# Fitting a helical minibinder to a PIN domain

How does a small protein grip a surface where greasy side chains lie beside acids and exposed backbone? Nonpolar groups favor burial, while polar groups need new partners when they give up water. The target posing this problem is a PIN domain-containing protein from Actinomycetota, and the binder has 63 residues. Nothing here is assayed: all structures and binding effects are computed predictions.

Target sequence: MITTAIDSNILIDILFNDQEFAADSAAALTSSSMQGAVVICSVVIAEVAGYFPQAEAAQKFFSGIDAGITALDTKGAISAGQIWRHRSQKDRTRILPDYIVAAHAVEFADRLLTRDAGFTRMNVPGLVVVSPESLLA

Starting binder: MSVREIYKKAREEIRKALKNGDVEEAKKIAKKAIKEMEKKAGRKLSENRVEFFTFILLLLASN

Here is the predicted structure of the unmutated complex.
């Protein structure tokens, strides 16, 4: 059983039926759901929910995924802030919410599913990153 | 057959059914594809997830 945390770009690809990525992102989400639990950080939920015209539509979408564990605890949040504070010059454009997503994945999942390869460079201890391409291979 | 290959095959069959206006056939194809993925994984999805991925397959096939 493998628990997978889902990043925003996976869900956004699906919602907008992205010509290049939607099929792979949907297949990766399906495969993750069959391999174990799916978790989605509240930061990701907030970002994605902003694309829905009404809260009820967003709630229905996330209920369909049947995702667990959305909140990061105080210890994880402090850790995310400290890693963000000490980020390298190469990561200067990285915003704090990304570190919260990474910390949530480290605490509550075995891996983070994302198309953003930059998560690998963030130096978050214990973070395992998979792309749709690598997960489906 | 890989999950990616199951998705591709199902999407093409669903697109054909939708072009003929046969929404019920499209749903059947989608659910058959999900059953094939469950068999490959040796695990069943919840009813919520089955309905969700049925909807996703229809969405991806419609444009």
């Amino acid at each position: 059983m493998i628990t997978t945390a889902i990043d925003s770009n996976i869900l956004i690809d699906i919602l907008f039926n992205d010509q290049e990525f939607a099929a792979d992102s949907a297949a990766a989400l399906t495969s993750s759901s069959m391999q174990g639990a799916v978790v989605i950080c509240s930061v990701v939920i907030a970002e994605v929910a902003g694309y829905f015209p009404q809260a009820e539509a967003a709630q229905k979408f996330f209920s369909g995924i049947d995702a667990g564990i959305t909140a990061l605890d105080t210890k994880g949040a402090i850790s995310a802030g400290q890693i963000w504070r000490h980020r390298s010059q190469k990561d200067r454009t990285r915003i704090l919410p990304d570190y919260i997503v990474a910390a949530h994945a480290v605490e509550f999942a075995d891996r983070l599913l994302t198309r953003d390869a930059g998560f690998t460079r963030m130096n978050v201890p214990g973070l395992v990153v998979v792309s749709p391409e690598s997960l489906l291979a | 057959m890989s999950v990616r290959e199951i998705y591709k095959k199902a999407r093409e069959e669903i697109r054909k059914a939708l072009k003929n206006g046969d929404v019920e056939e499209a749903k059947k194809i989608a659910k058959k594809a999900i059953k094939e993925m469950e068999k490959k994984a040796g695990r069943k999805l919840s009813e919520n997830r089955v309905e969700f991925f049925t909807f996703i397959l229809l969405l991806l096939a419609s444009n």

Each variant is built on the baseline, the best design so far, and compared with it. All changes are in the binder.

## Helices 1 and 2

Q: Are Arg4Leu and Met37Tyr together expected to increase affinity?

A: No, a decrease is expected. In the baseline, Arg4 in helix 1 forms a salt bridge with target Asp24 and touches Leu136, while Met37 in helix 2 rests on target Met34. Leucine cannot pair with an acid and tyrosine adds bulk, but the variant has no reliable placement, so either could be responsible.

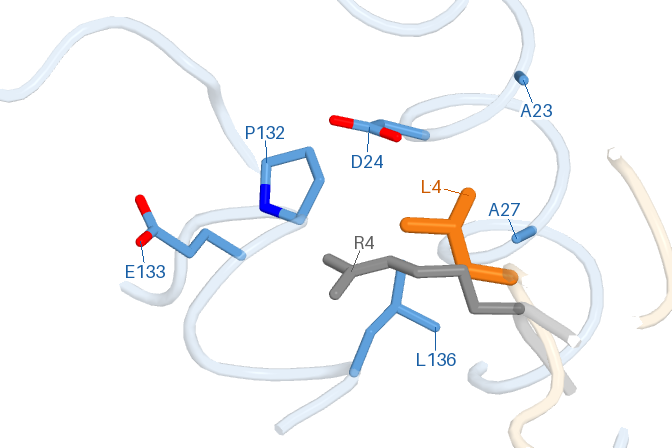
Arg4Leu near target Asp24 and Leu136, with the old side chain gray, the new one orange and target residues blue. These views use one predicted model apiece and draw its polar contacts as dashes; the text goes by what most predictions agree on, which may be fewer bonds.

Q: Can you tell whether Met37Ile with Ile56Pro damages the predicted interface?

A: Yes, binding likely suffers badly. Met37 meets target Met34, and Ile56 in helix 3 meets target Ile14. The variant does not dock convincingly. Proline plausibly disrupts the helix, though its effect is not isolated.

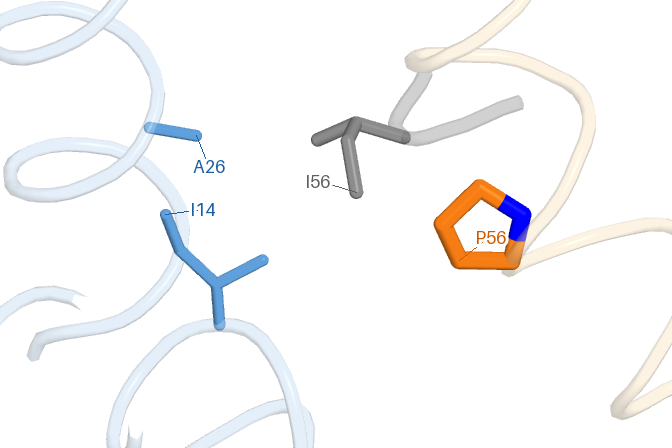
Ile56Pro near target Ile14 and Ala26, with the variant laid onto the earlier design's pose.

Q: Is predicted binding lost with Tyr7Phe and Glu38Thr?

A: Yes, it declines. Tyr7 in helix 1 covers target Ala26, Ala27 and Thr30 and hydrogen-bonds to Thr30; Glu38 in helix 2 only grazes target Met34. The changes remove a hydroxyl and put a β-branched residue in a helix, but the pose is too uncertain to show which matters.

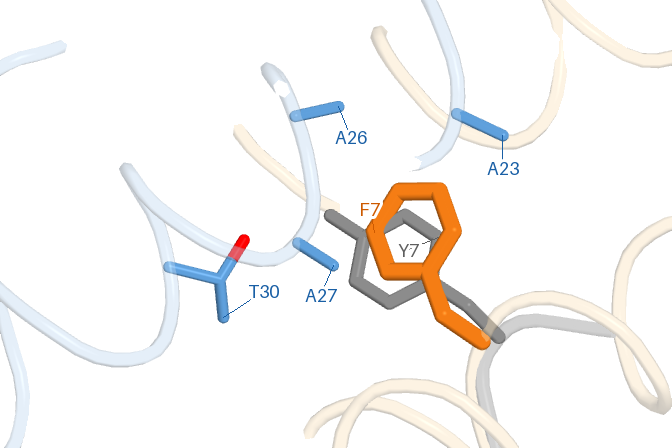
Tyr7Phe beside target Ala26, Ala27 and Thr30.

Q: Can the Lys35Ala variant out-bind the baseline in the model?

A: Yes, it can, and it becomes the baseline. Neither residue at this helix 2 position holds a steady target contact, although binder Val3 now reaches target Leu136. The benefit may be indirect, perhaps reflecting alanine's preference for helices.

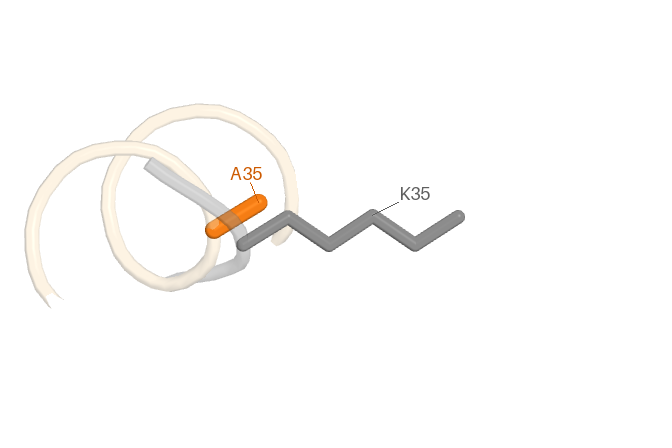
Lys35Ala, with no target residue close enough to be drawn.

## The connecting loop and its flanking helices

Q: Do Arg4Ser, Leu45Asn and Phe52Tyr compromise predicted binding?

A: Yes, severely, and no dependable pose remains. Serine cannot keep Arg4's salt bridge. Leu45, in the loop, lies against target Ser33 and Met34, and Phe52, in helix 3, against target Phe61, Gly64 and Ile65. Added polarity may suit these patches poorly, but the changes cannot be judged separately.

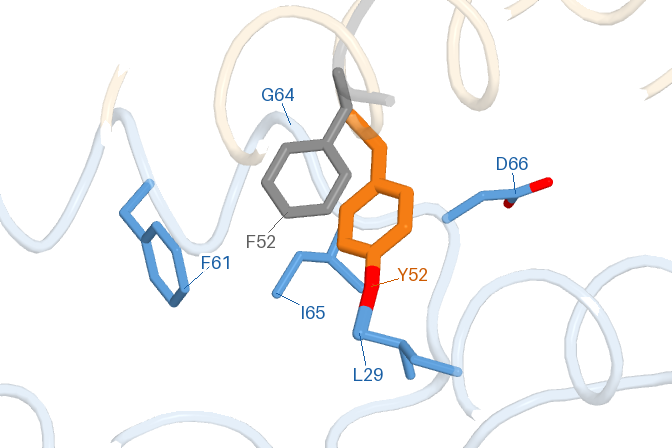
Phe52Tyr beside target Phe61, Gly64 and Ile65.

Q: Do Val3Ser and Leu45Val weaken modelled binding?

A: Yes, they do. In helix 1, Val3 presses on target Leu136, whereas serine only brushes it and Ala27. Val45 keeps target Met34 but loses Ser33. Binder Glu38 and Arg43 gain contact with Met34, while binder Asn48 loses its hydrogen bond to the target's Ser63 backbone. The smaller side chains probably cover too little surface.

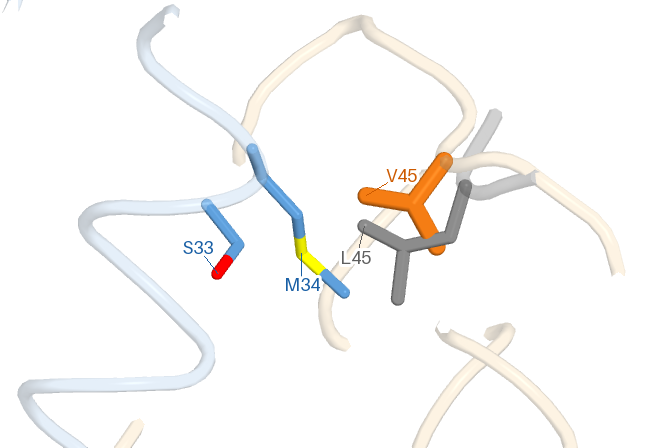
Leu45Val beside target Ser33 and Met34.

Q: Is Arg4Ala with Ile34Asp expected to raise affinity?

A: No, a large drop is expected, with no trustworthy pose. Alanine cannot form the bridge to target Asp24. Binder Ile34 in helix 2 scarcely meets target Met34, so aspartate there might instead disturb the binder's own fold.

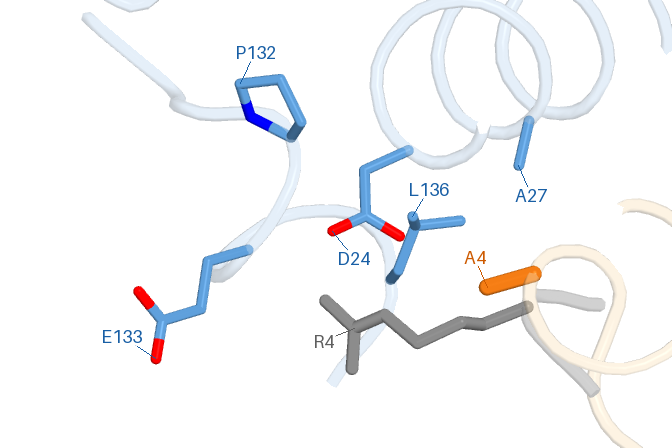
Arg4Ala near target Asp24 and Leu136.

Q: Would you say that Tyr7Ile with Arg49Leu damages the predicted interface?

A: No, binding likely benefits, and both changes are kept. Ile7 retains only target Ala27. In helix 3, Leu49 rests on target Ile65 and Asp66, replacing arginine's hydrogen bonds to the backbone of Ser33, Ile65 and Asp66.

Elsewhere, binder Arg11 bonds to target Asn17, Asn48 bonds to the target's Gly64 backbone, and Leu59 meets target Ile14, while the Val3 contact with Leu136 and the Leu60 contact with Asn17 lapse. Neither change earns sole credit, but the old hydrogen bonds, including Tyr7's, appear dispensable in this combination.

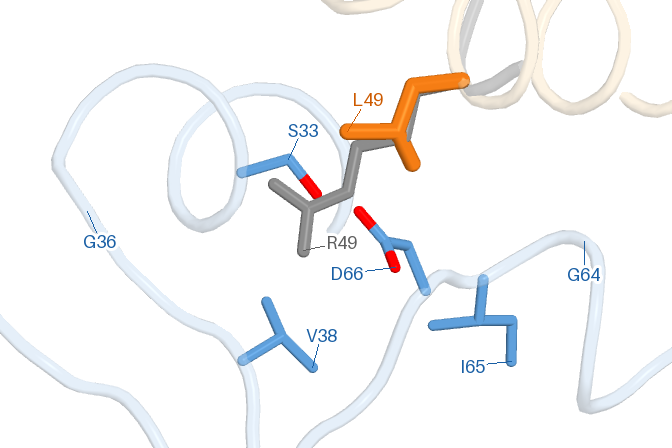
Arg49Leu beside target Ser33, Ile65 and Asp66.

## Opposite target Asp24

Q: Is modelled binding lost with Arg4Asn?

A: Yes, it declines. Asparagine hydrogen-bonds to target Asp24 but gives up the salt bridge and the Leu136 contact. A short, neutral partner seems an incomplete substitute.

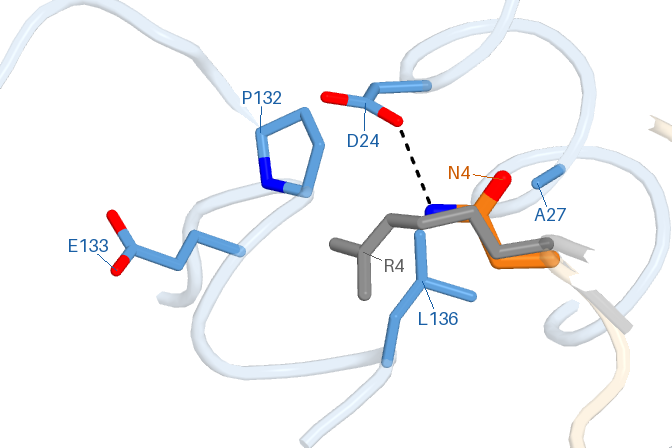
Arg4Asn near target Asp24 and Leu136.

Q: Can the Arg4Met variant out-bind the baseline in the prediction?

A: No, it falls short. Methionine lies against target Ala23, Asp24 and Ala27, trading away the salt bridge and Leu136. It offers length and flexibility, but no charge to complement the acid.

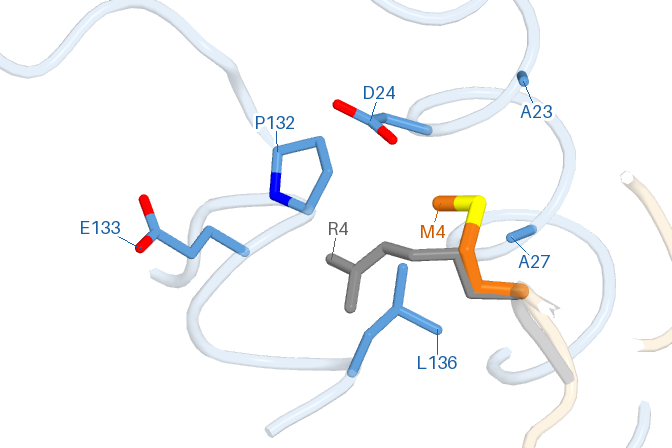
Arg4Met near target Ala23, Asp24 and Ala27.

Q: Does Arg4Tyr compromise computed binding?

A: Yes, it does. The ring meets the same target residues as methionine, again without the bridge or Leu136. Polar, aliphatic and aromatic replacements all trail arginine, suggesting that positive charge with reach matters here.

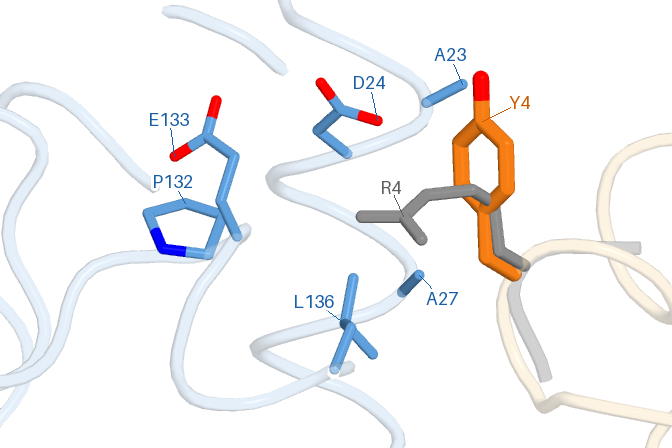
Arg4Tyr near target Ala23, Asp24 and Ala27.

## The rim of the interface

Q: Does Asn48Arg weaken predicted binding?

A: No, it strengthens it, and the change is carried forward. Asn48 in helix 3 hydrogen-bonds to the backbone of target Ser63 and Gly64. Arginine instead lies along Gly64 and Asp66 and forms a salt bridge with Asp66. That charge pairing probably outweighs the lost bonds.

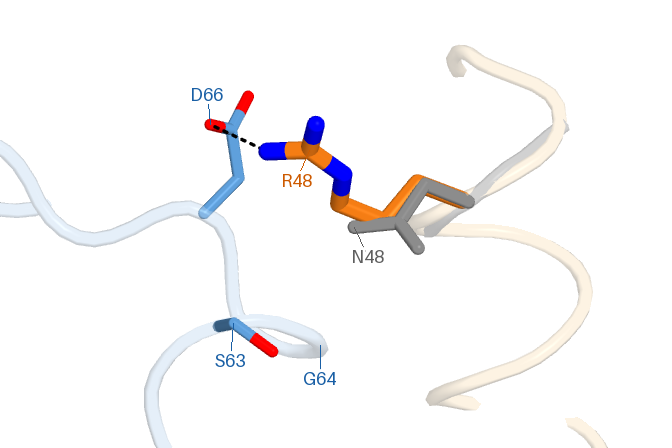
Asn48Arg beside target Ser63, Gly64 and Asp66.

Q: Are Val3Ile and Lys8Tyr expected to increase affinity?

A: Yes, an increase is expected, and both join the baseline. Ile3 keeps target Ala27 and adds Ser31. Lys8 in helix 1 has no lasting contact, whereas tyrosine covers target Ala23 and hydrogen-bonds to Asp24. Binder Arg4 settles against Asp24 and Leu60 reaches target Ala23, although Arg4 leaves Leu136 and Arg11 releases Asn17. Broader coverage may explain the joint gain.

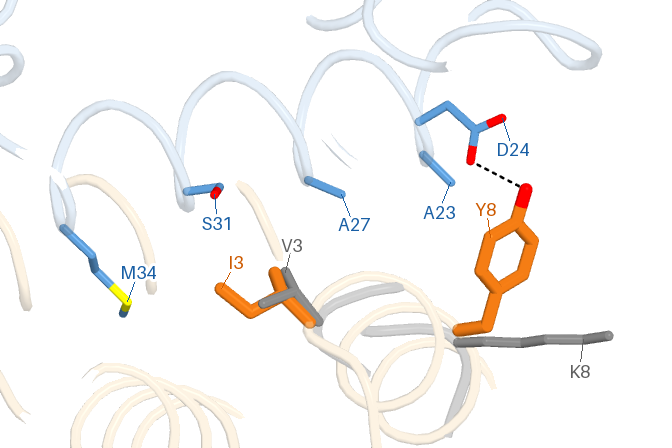
Val3Ile and Lys8Tyr near target Ala23, Asp24, Ala27 and Ser31.

## Helix 3 and the neighboring helix 2

Q: Can you tell whether Glu38Trp, Arg43Trp and Leu60Met damage the modelled interface?

A: Yes, binding likely suffers greatly. Glu38 skims target Met34, and Arg43 in the loop touches target Met1 and Met34. Leu60 in helix 3 covers target Ala22, Ala23 and Ala26, and its backbone bonds to Asn17. The tryptophans may crowd the site, but without a credible pose the cause stays open.

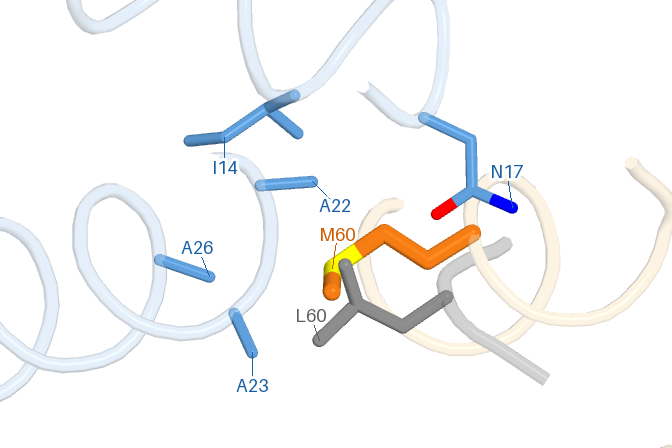
Leu60Met near target Asn17, Ala22, Ala23 and Ala26.

Q: Is predicted binding lost with Lys40Val, Phe55Trp and Ile56Val?

A: No, it improves, and all three are kept. Position 40 in helix 2 has no steady target contact before or after. In helix 3, Phe55 hardly reaches target Phe61, while tryptophan packs against it. Val56 preserves the contact with target Ile14, and binder Leu59 gains target Leu15. The larger ring is a plausible contributor, though it is not tested alone.

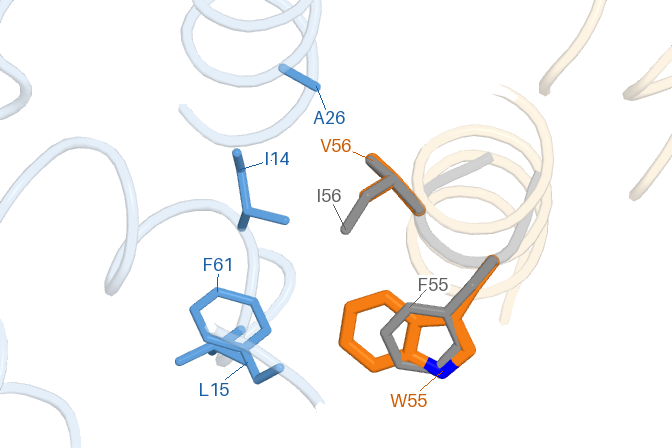
Phe55Trp and Ile56Val near target Ile14, Leu15 and Phe61.

Q: Can the variant with Lys32Asp and Ala41Glu out-bind the baseline in the model?

A: No, it roughly ties, so the baseline stands. Both positions lie in helix 2, and position 32 stays clear of the target. Glu41 keeps alanine's contact with target Met34 and hydrogen-bonds to Ser31, while binder Ile3 trades Ser31 for Leu136. The new bond may merely repay the cost of displacing water.

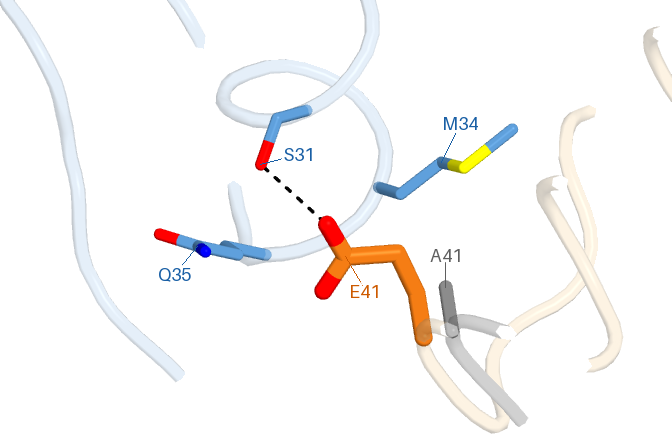
Ala41Glu beside target Ser31, Met34 and Gln35.

Q: Do Phe52Leu and Ser62Asn compromise predicted binding?

A: Yes, severely. Leu52 still meets target Phe61, Gly64 and Ile65, and Asn62, in the binder's tail, keeps the backbone bond to target Asn17. Binder Trp55 gains target Leu15, while Arg48 loses target Gly64. These shifts do not explain so large a drop; leucine may fill the patch less well than a ring.

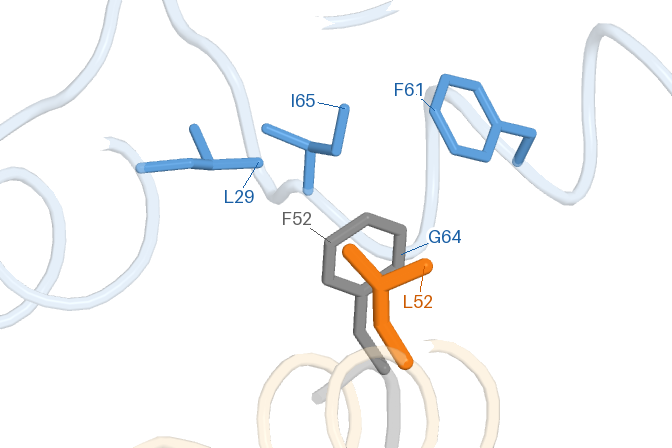
Phe52Leu beside target Leu29, Phe61, Gly64 and Ile65.

## What this target wants

The best design carries Val3Ile, Tyr7Ile, Lys8Tyr, Lys35Ala, Lys40Val, Asn48Arg, Arg49Leu, Phe55Trp and Ile56Val. Its predicted binding far exceeds that of the starting design, and its interface is modelled with confidence.

Final binder: MSIREIIYKAREEIRKALKNGDVEEAKKIAKKAIAEMEKVAGRKLSERLVEFFTWVLLLLASN

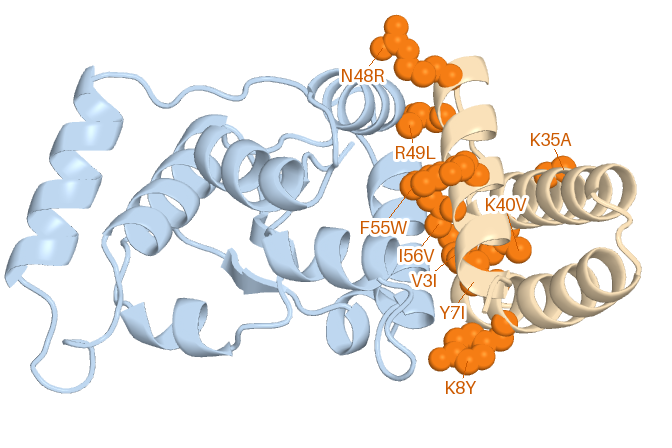
The final complex, with the target pale blue, the binder pale orange and side chains that differ from the start as orange spheres.

The predictions favor a nonpolar face with charged partners at its edges. The clearest preferences, each tested alone, are arginine at binder position 4 for target Asp24 and at position 48 for target Asp66.

On helix 3, the favored design sets aromatic Phe52 and Trp55 against target Phe61, and Phe53 against Leu29, Thr30 and Ser33. Aliphatic Leu49 meets target Ile65, Val56 and Leu59 meet Ile14, and Leu60 covers Ala22, Ala23 and Ala26. On helix 1, Ile3 and Ile7 cover target Ala27, while Tyr8 offers Asp24 a hydroxyl. Binder Met37, Ala41 and Leu45 surround target Met34.

The predictions argue against neutral replacements for Arg4. More tentatively, since these changes come in groups, they discourage proline in helix 3, smaller or more polar residues at positions 3, 45 and 52, aspartate at 34, and tryptophans at 38 and 43.